The target is an MbtH-like domain-containing protein, from a family of small partners of nonribosomal peptide synthetases. The site of interest spans its N-terminal loop, its strands, and a helix with the loop that follows. The binder is a 123-residue nanobody, numbered sequentially along the chain rather than by an antibody scheme. Nothing here rests on binding measurements: every structure and every effect is predicted.

Target sequence: MTSVFDRDDIQFQVVVNHEEQYSIWPDYKAIPNGWRAVGKSGLKKDCLAYIDEVWTDMRPLSLRQQMAEAAAQ

Starting nanobody: QVQLQESGGGLVQAGGSLRVSCAASGRGSFINSWAWFRQAPGKEREFLAAMNIAGETTYGDSVRGRFTISRDYAKNSVDLQLDGLRPEDTAVYYCAANNFFGLFGDYEDYDYWGQGTQVTVSS

Backbone model:
């Protein structure tokens, strides 16, 4: 059995949450609450390549802000 | 390709503790959902714990209260703390992952799998 997550023949879209964390999502399914489309879609591999380019700090935004405030003094 | 590598398995006495870890690497290794499974000889893979990128967790009934899943954003890794170990916990422990947001307990929901690490609990 092949899960929807392993499909290479359907369209996905890139979504992002309020913590600037990214995921891929089948474009035929409703986007979960708390996530929004970024405007990139394509095959799974294309969406993953896009995320690889844009998501370089995997810490959630709230943690990044907390650490930046601690460092700034 | 995403590669998952488990570590931390070994031999431990009943009642003891052990920590197993799983690190993700390679292109596309931004994991949205992590899970741990185990498999004893002659048995099906058993779900132990899962965590998603939002920090939500779920546990299998047989391990609830004894095992704890956690993650390290900087190391791109997930740990499973194994407490109160019993001989029936002896198995190969597998890390699993995928790129989709959710909380999944079925092994068929995961795209990426580690090679497994052996945990042996002596009586």
């Amino acid at each position: 059995m092949t899960s929807v997550f392993d499909r290479d023949d359907i369209q996905f879209q890139v979504v992002v949450n309020h913590e600037e964390q990214y995921s891929i999502w089948p474009d035929y399914k409703a986007i979960p609450n708390g996530w929004r489309a970024v405007g990139k879609s394509g095959l799974k591999k294309d969406c993953l390549a896009y995320i690889d380019e844009v998501w370089t700090d995997m810490r959630p935004l709230s943690l990044r802000q907390q650490m930046a405030e601690a460092a700034a003094q | 390709q995403v590669q998952l590598q488990e570590s931390g398995g070994g031999l431990v006495q009943a009642g003891g503790s052990l920590r197993v870890s799983c690190a993700a690497s390679g292109r596309g290794s931004f994991i949205n959902s992590w899970a741990w499974f185990r498999q004893a000889p002659g048995k099906e893979r058993e779900f132990l714990a899962a965590m998603n990128i939002a920090g939500e967790t779920t546990y299998g009934d047989s391990v609830r209260g004894r095992f704890t899943i956690s993650r390290d954003y900087a190391k791109n890794s997930v740990d499973l703390q194994l407490d109160g170990l019993r001989p029936e916990d002896t198995a190969v422990y597998y890390c699993a992952a995928n790129n989709f947001f959710g909380l999944f307990g079925d092994y068929e929901d995961y795209d990426y799998w580690g090679q497994g690490t052996q945990v042996t609990v002596s009586s």

## Variant 1: I53→V

I53 sits in the nanobody's CDR2 and has no contacts we can trust, since the starting design has no well-defined pose. Predicted binding of the target improves after I53→V. A pose emerges in which V53 rests against the target's Q21 and W35 and makes a backbone hydrogen bond to Q21. Valine is one carbon smaller, which may suit a tight space. This becomes the running best.

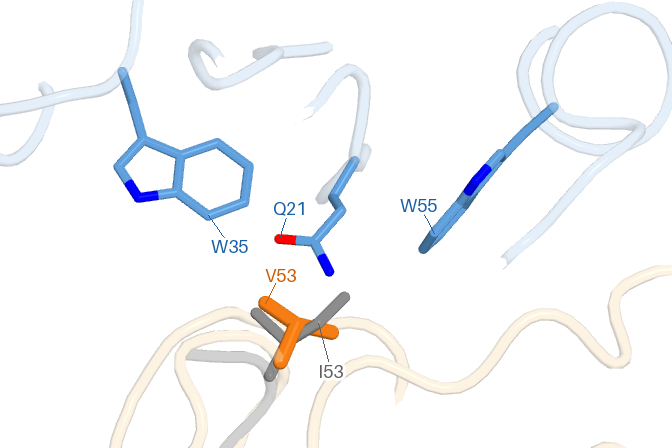
I53→V beside the target's Q21, W35 and W55, with the old side chain in gray, the new one in orange and target residues in blue. The close-ups each come from a single predicted structure, whose polar contacts are dashed; the text follows the consensus of the predictions, so the two can differ.

## Variant 2: N32→T and V53→N

In CDR1, N32 hydrogen-bonds to the backbone of the target's Y22, while V53 lies against Q21 and W35. For binding, the pair is predicted to be unfavorable. The model no longer places the nanobody reliably. A polar amide may be a poor neighbor for W35, but this variant cannot separate the swaps. Neither is kept.

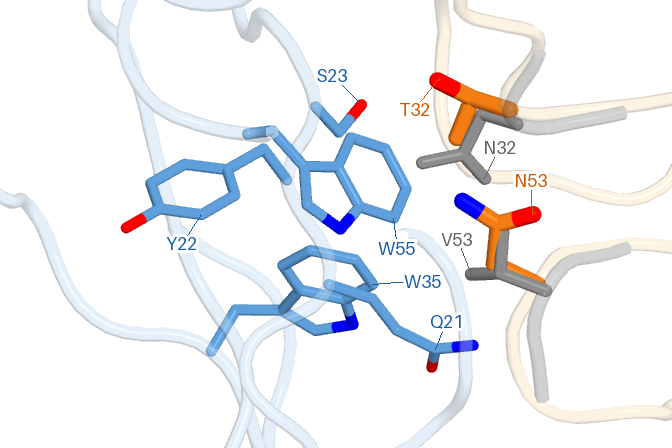
V53→N and N32→T with the target's Q21, Y22, S23, W35 and W55.

## Variant 3: F30→P and D109→F

F30 in CDR1 covers the target's L48, I51, W55 and M58, and D109 in CDR3 only grazes S3. Against the target, the doubly swapped form is predicted to perform far worse than the running best. No dependable pose remains. Proline removes a broad nonpolar face and constrains the loop, while phenylalanine removes a charge. Either could be responsible, and both are dropped.

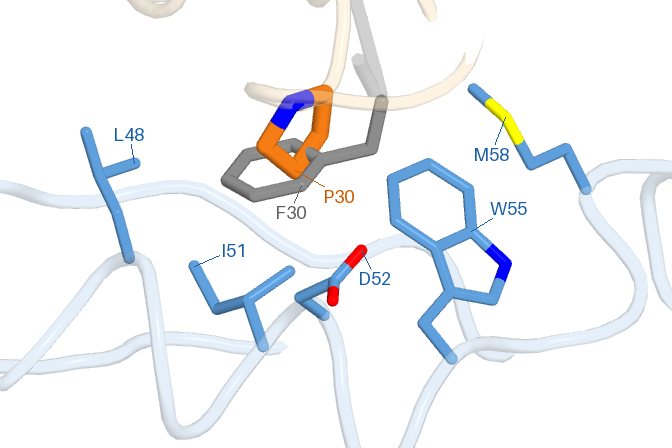
F30→P with the target's L48, I51, D52, W55 and M58.

## Variant 4: G28→R

G28 in CDR1 makes a backbone hydrogen bond to D52 on the target's helix. Following G28→R, the target is expected to be bound about as well as by the running best. Arginine keeps that bond and leans on L48 and D52, but forms no salt bridge. Its flexibility may offset the added packing. G28 stays.

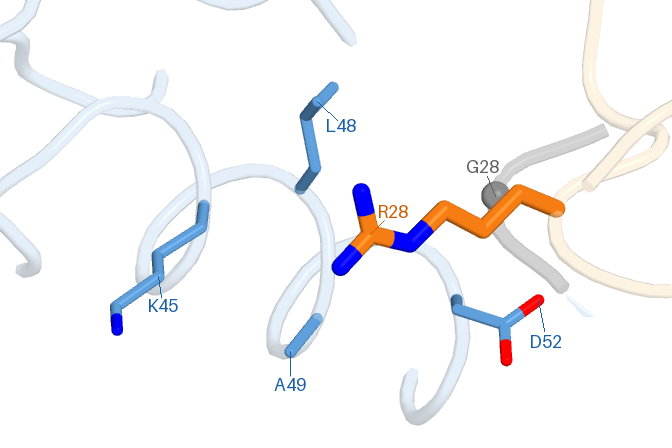
G28→R beside the target's K45, L48, A49 and D52.

## Variant 5: G28→H

The same glycine, with its backbone bond to D52, now becomes histidine. The modelled effect is a tighter hold on the target. H28 packs much as arginine does and keeps the backbone bond, but adds another hydrogen bond to D52. That bond, from a compact ring, is the likely advantage, even though the nanobody's N99 loses its backbone bond to the target's S23. H28 is carried forward.

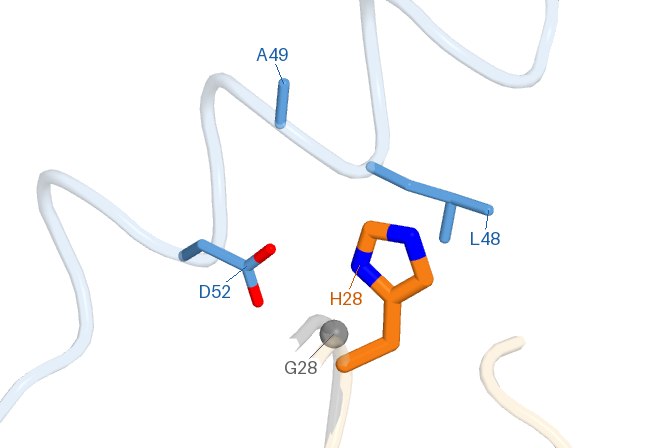
G28→H beside the target's L48, A49 and D52.

## Variant 6: D109→L

D109, which just brushes the target's S3, is swapped alone this time. Predicted binding deteriorates sharply after D109→L, and the pose becomes uncertain. So slight a contact does not explain this. Both nonpolar replacements tried here coincide with a lost pose, so the aspartate may help shape CDR3 or keep it solvated. It stays.

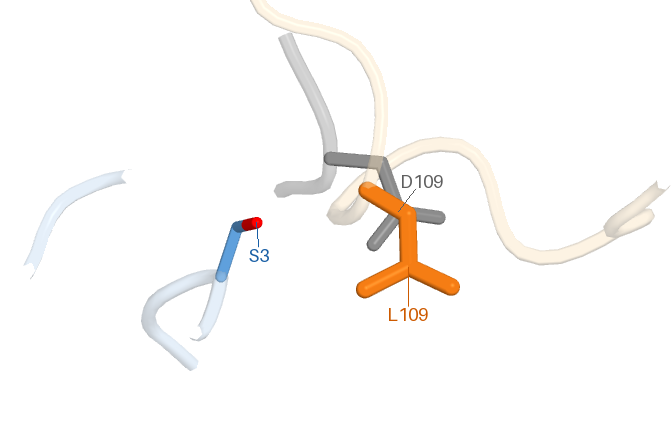
D109→L near the target's S3.

## Variant 7: A54→E and F100→I

A54 in CDR2 has no consistent contact, and F100 in CDR3 lies against the target's F5 and I24. The prediction for this pair is favorable. E54 hydrogen-bonds to the target's N17 and W35 and packs against W35, while I100 keeps the old contacts and adds W25. Elsewhere, the nanobody's R27 gains a salt bridge to D52, and its N99 regains the bond to S23 and meets I24. New polar anchoring and a better nonpolar fit could each contribute. Both swaps enter the running best.

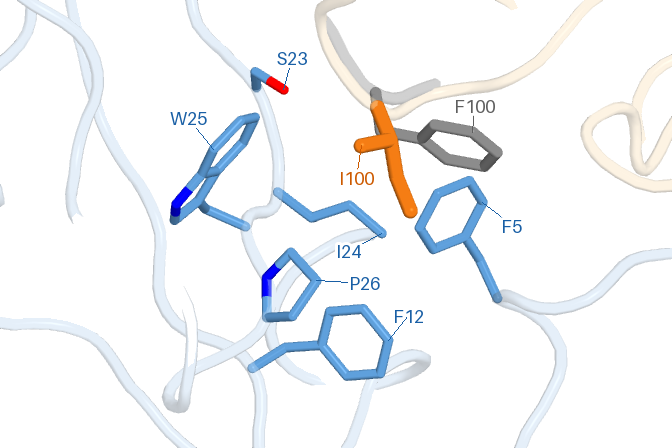
F100→I among the target's F5, F12, S23, I24, W25 and P26.

## Variant 8: F30→K

F30 now lies across the target's L48, I51, D52 and W55. The F30→K form is predicted to perform better than the running best. K30 runs along I51, W55 and M58 and hydrogen-bonds to the backbone of D52 and W55. Lysine probably does two jobs, its carbon chain covering nonpolar surface and its amine meeting carbonyls near the helix end.

The nanobody's V53 also reaches W55, and its framework Y73 reaches M58. The R27 salt bridge goes, as does the packing of H28 on D52 and of N32 on S23. K30 is kept.

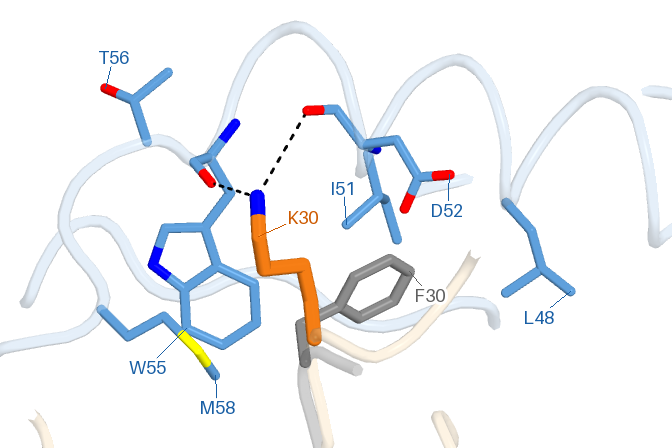
F30→K with the target's L48, I51, D52, W55, T56 and M58.

## Variant 9: S29→E and Y112→F

S29 in CDR1 has only a glancing contact with the target's D52, as does Y112 in CDR3 with L48. Following these swaps, the target is expected to be bound far worse than by the running best. The model cannot settle on a pose. E29 might be repelled by D52, or the tyrosine hydroxyl might support the nanobody's own structure, but the old contacts offer little explanation. Both swaps are discarded.

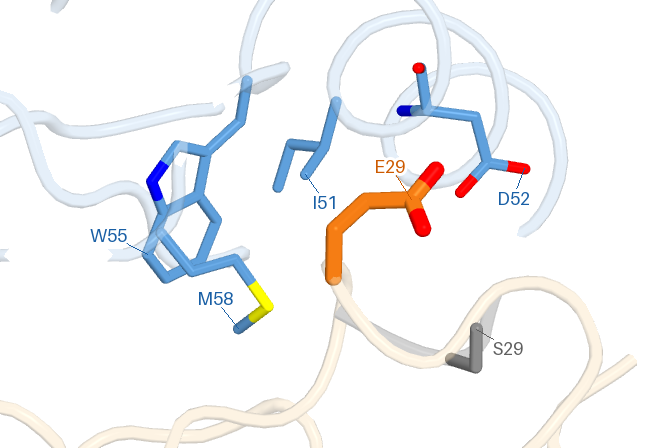
S29→E, with the variant laid onto the earlier design's pose, near the target's I51, D52, W55 and M58.

## Variant 10: H28→M and I100→W

H28 touches the target's L48 and hydrogen-bonds to D52, while I100 sits against F5, I24 and W25. The computed hold on the target is much looser. M28 makes no lasting contact, and W100 keeps F5 and I24 but loses W25. Also gone are the nanobody's contacts from V53 to W55, N99 to S23 and F104 to F5. Losing histidine's polar ring and adding tryptophan's bulk are both plausible causes. The running best stands.

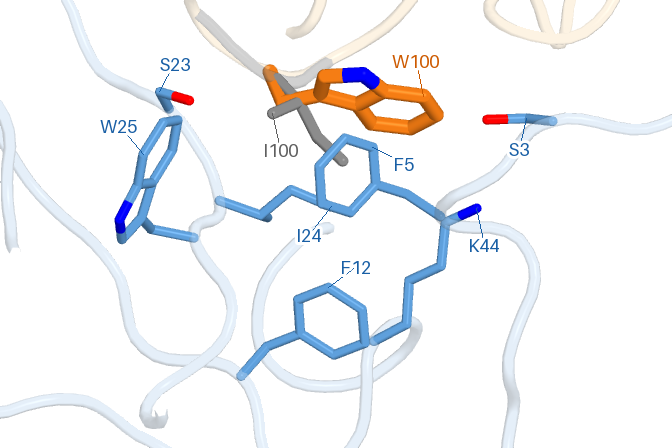
I100→W among the target's S3, F5, F12, S23, I24, W25 and K44.

## Variant 11: E108→D

E108 in CDR3 pairs with the target's V4 through a backbone-to-backbone hydrogen bond. Predicted binding remains comparable after E108→D. Aspartate makes the same bond, so side-chain length seems to matter little between these two acids. E108 is retained.

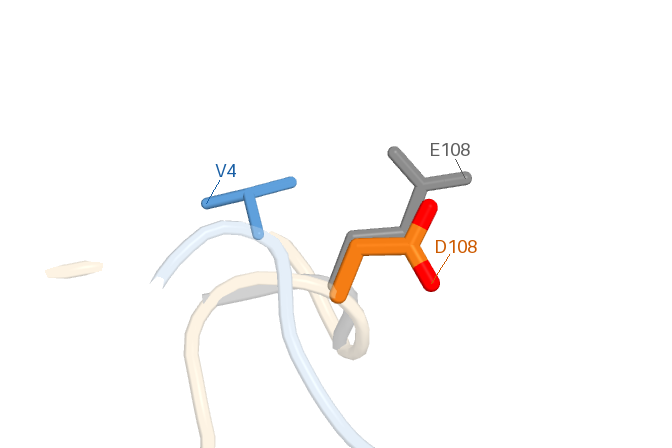
E108→D beside the target's V4.

## Variant 12: I100→L

I100 again starts against the target's F5, I24 and W25. This swap has essentially no predicted effect on binding. Leucine keeps F5 and I24 and trades W25 for P26. The patch appears to accept either branching pattern in a medium-sized aliphatic side chain. I100 stays.

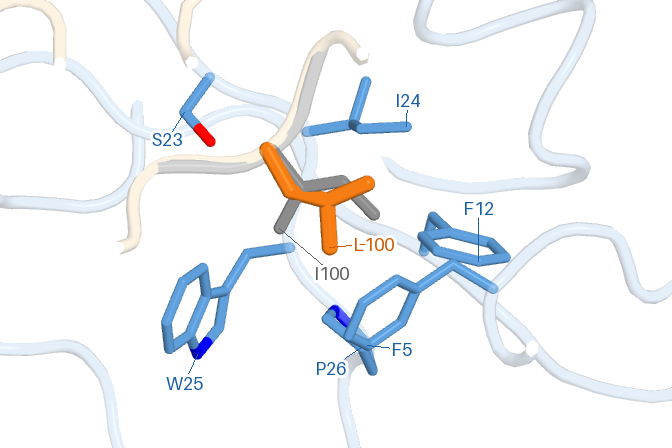
I100→L among the target's F5, F12, S23, I24, W25 and P26.

## Variant 13: F101→L

F101 in CDR3 lies against the target's W25, P32 and W35, with a backbone hydrogen bond to S23. The F101→L form is predicted to perform worse than the running best. Leucine keeps everything but W25, suggesting that it takes the larger ring to span both tryptophans. The nanobody also loses backbone bonds from K30 to D52 and from N99 to I24. Its N32 regains contact with S23, but its D111 comes close to the target's like-charged D6. F101 is retained.

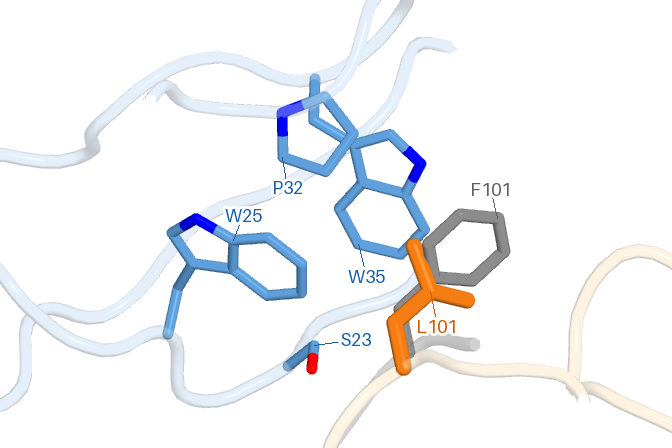
F101→L with the target's S23, W25, P32 and W35.

## Variant 14: V53→W

V53 is nestled among the target's Q21, W35 and W55. Following V53→W, the target is expected to be bound far worse than by the running best. Tryptophan touches Q21, W55 and M58 and makes a backbone bond to Q21, but loses W35. The nanobody's Y73 comes off M58 and its F101 off P32, while N32 again meets S23 and D111 nears D6. The ring is probably too large and displaces its neighbors, consistent with valine outdoing even isoleucine. V53 stays.

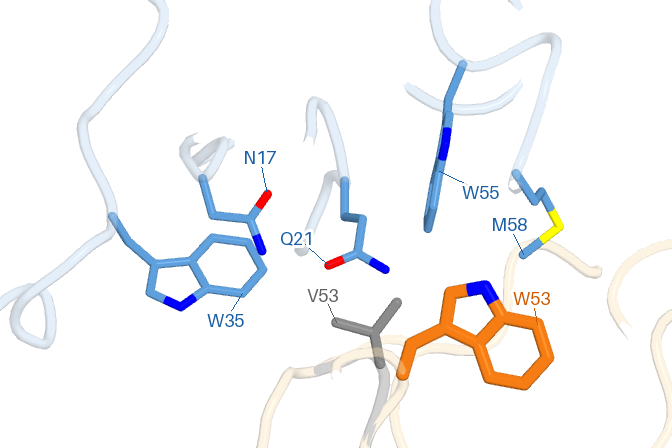
V53→W with the target's N17, Q21, W35, W55 and M58.

## Variant 15: N32→T and Y110→F

N32 hydrogen-bonds to the backbone of the target's Y22, and Y110 in CDR3 skims S3. With both swaps, the modelled hold on the target is tighter. T32 makes the same bond and F110 the same marginal contact, so the contacts neither explain the gain nor assign it to one swap. Threonine's acceptance here points toward V53→N as the problem in variant 2, though the surrounding sequence has changed. Both swaps are carried forward.

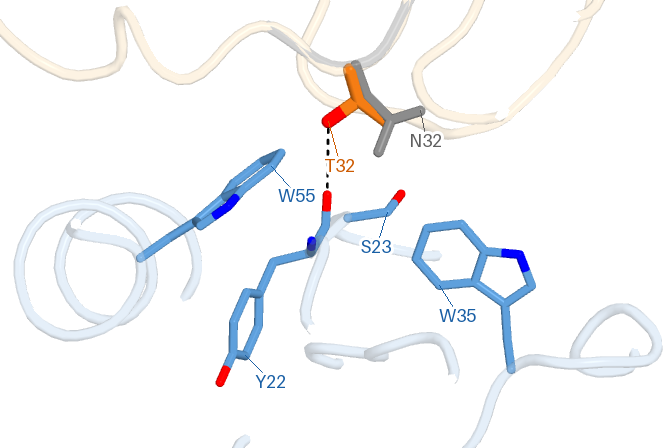
N32→T with the target's Y22, S23, W35 and W55.

## Variant 16: F104→N

F104 in CDR3 rests on the target's F5. Predicted binding deteriorates after F104→N. Asparagine finds no stable contact, and the nanobody's Y107 and W113 both lose the target's M1. Gains from E54 to N17 and from N99 to I24 do not make up for this. The aromatic contact probably helps hold the target's N-terminal loop against CDR3. F104 is kept.

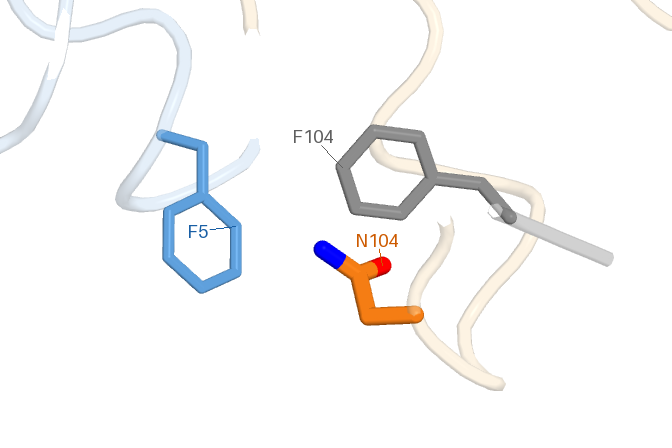
F104→N beside the target's F5.

## What the target wants

The best design overall is variant 15, which carries G28→H, F30→K, N32→T, I53→V, A54→E, F100→I and Y110→F. It has a confidently modelled interface and is predicted to bind far better than the start.

Final nanobody: QVQLQESGGGLVQAGGSLRVSCAASGRHSKITSWAWFRQAPGKEREFLAAMNVEGETTYGDSVRGRFTISRDYAKNSVDLQLDGLRPEDTAVYYCAANNIFGLFGDYEDFDYWGQGTQVTVSS

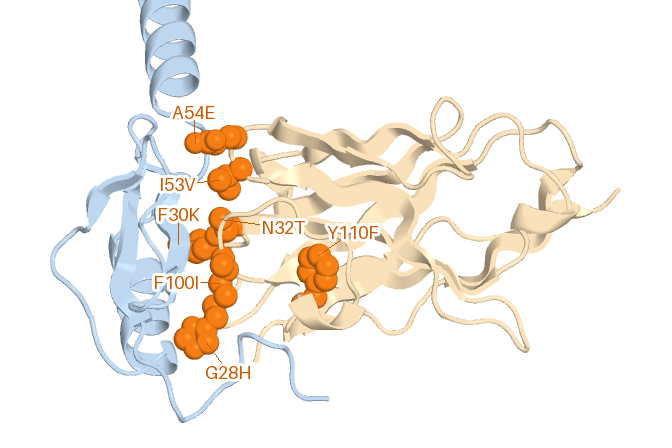
The whole final complex, with the target in pale blue, the nanobody in pale orange and the side chains that differ from the start as orange spheres.

Along the target's helix, the predictions favor side chains that both pack and hydrogen-bond: histidine at nanobody position 28 for L48 and D52, and lysine at 30 for I51, W55, M58 and the nearby backbone.

On the strands, they favor graded nonpolar sizes: a small valine at 53 among Q21, W35 and W55, isoleucine or leucine at 100 against F5 and I24, and an aromatic ring at 101 across W25, P32 and W35. Polar support comes from the nanobody's T32 to Y22 and E54 to W35, though neither was tested alone, and from the backbones of its N99 and F101 to S23.

At the target's N-terminal loop, they favor phenylalanine at 104 against F5, and accept either acid at 108 beside V4. Several unvaried nanobody residues complete the modelled interface: Y107 and W113 on M1, D111 bonding to S3 and forming a salt bridge with K44, and Y73 on M58 through P60 and on L63.

The predictions argue against bulk at 53, leucine at 101, asparagine at 104, and a nonpolar replacement for D109, however peripheral it looks. V53→N, F30→P, S29→E, Y112→F, H28→M and I100→W also deserve caution, but each was tried only in a pair, so its own cost is unknown.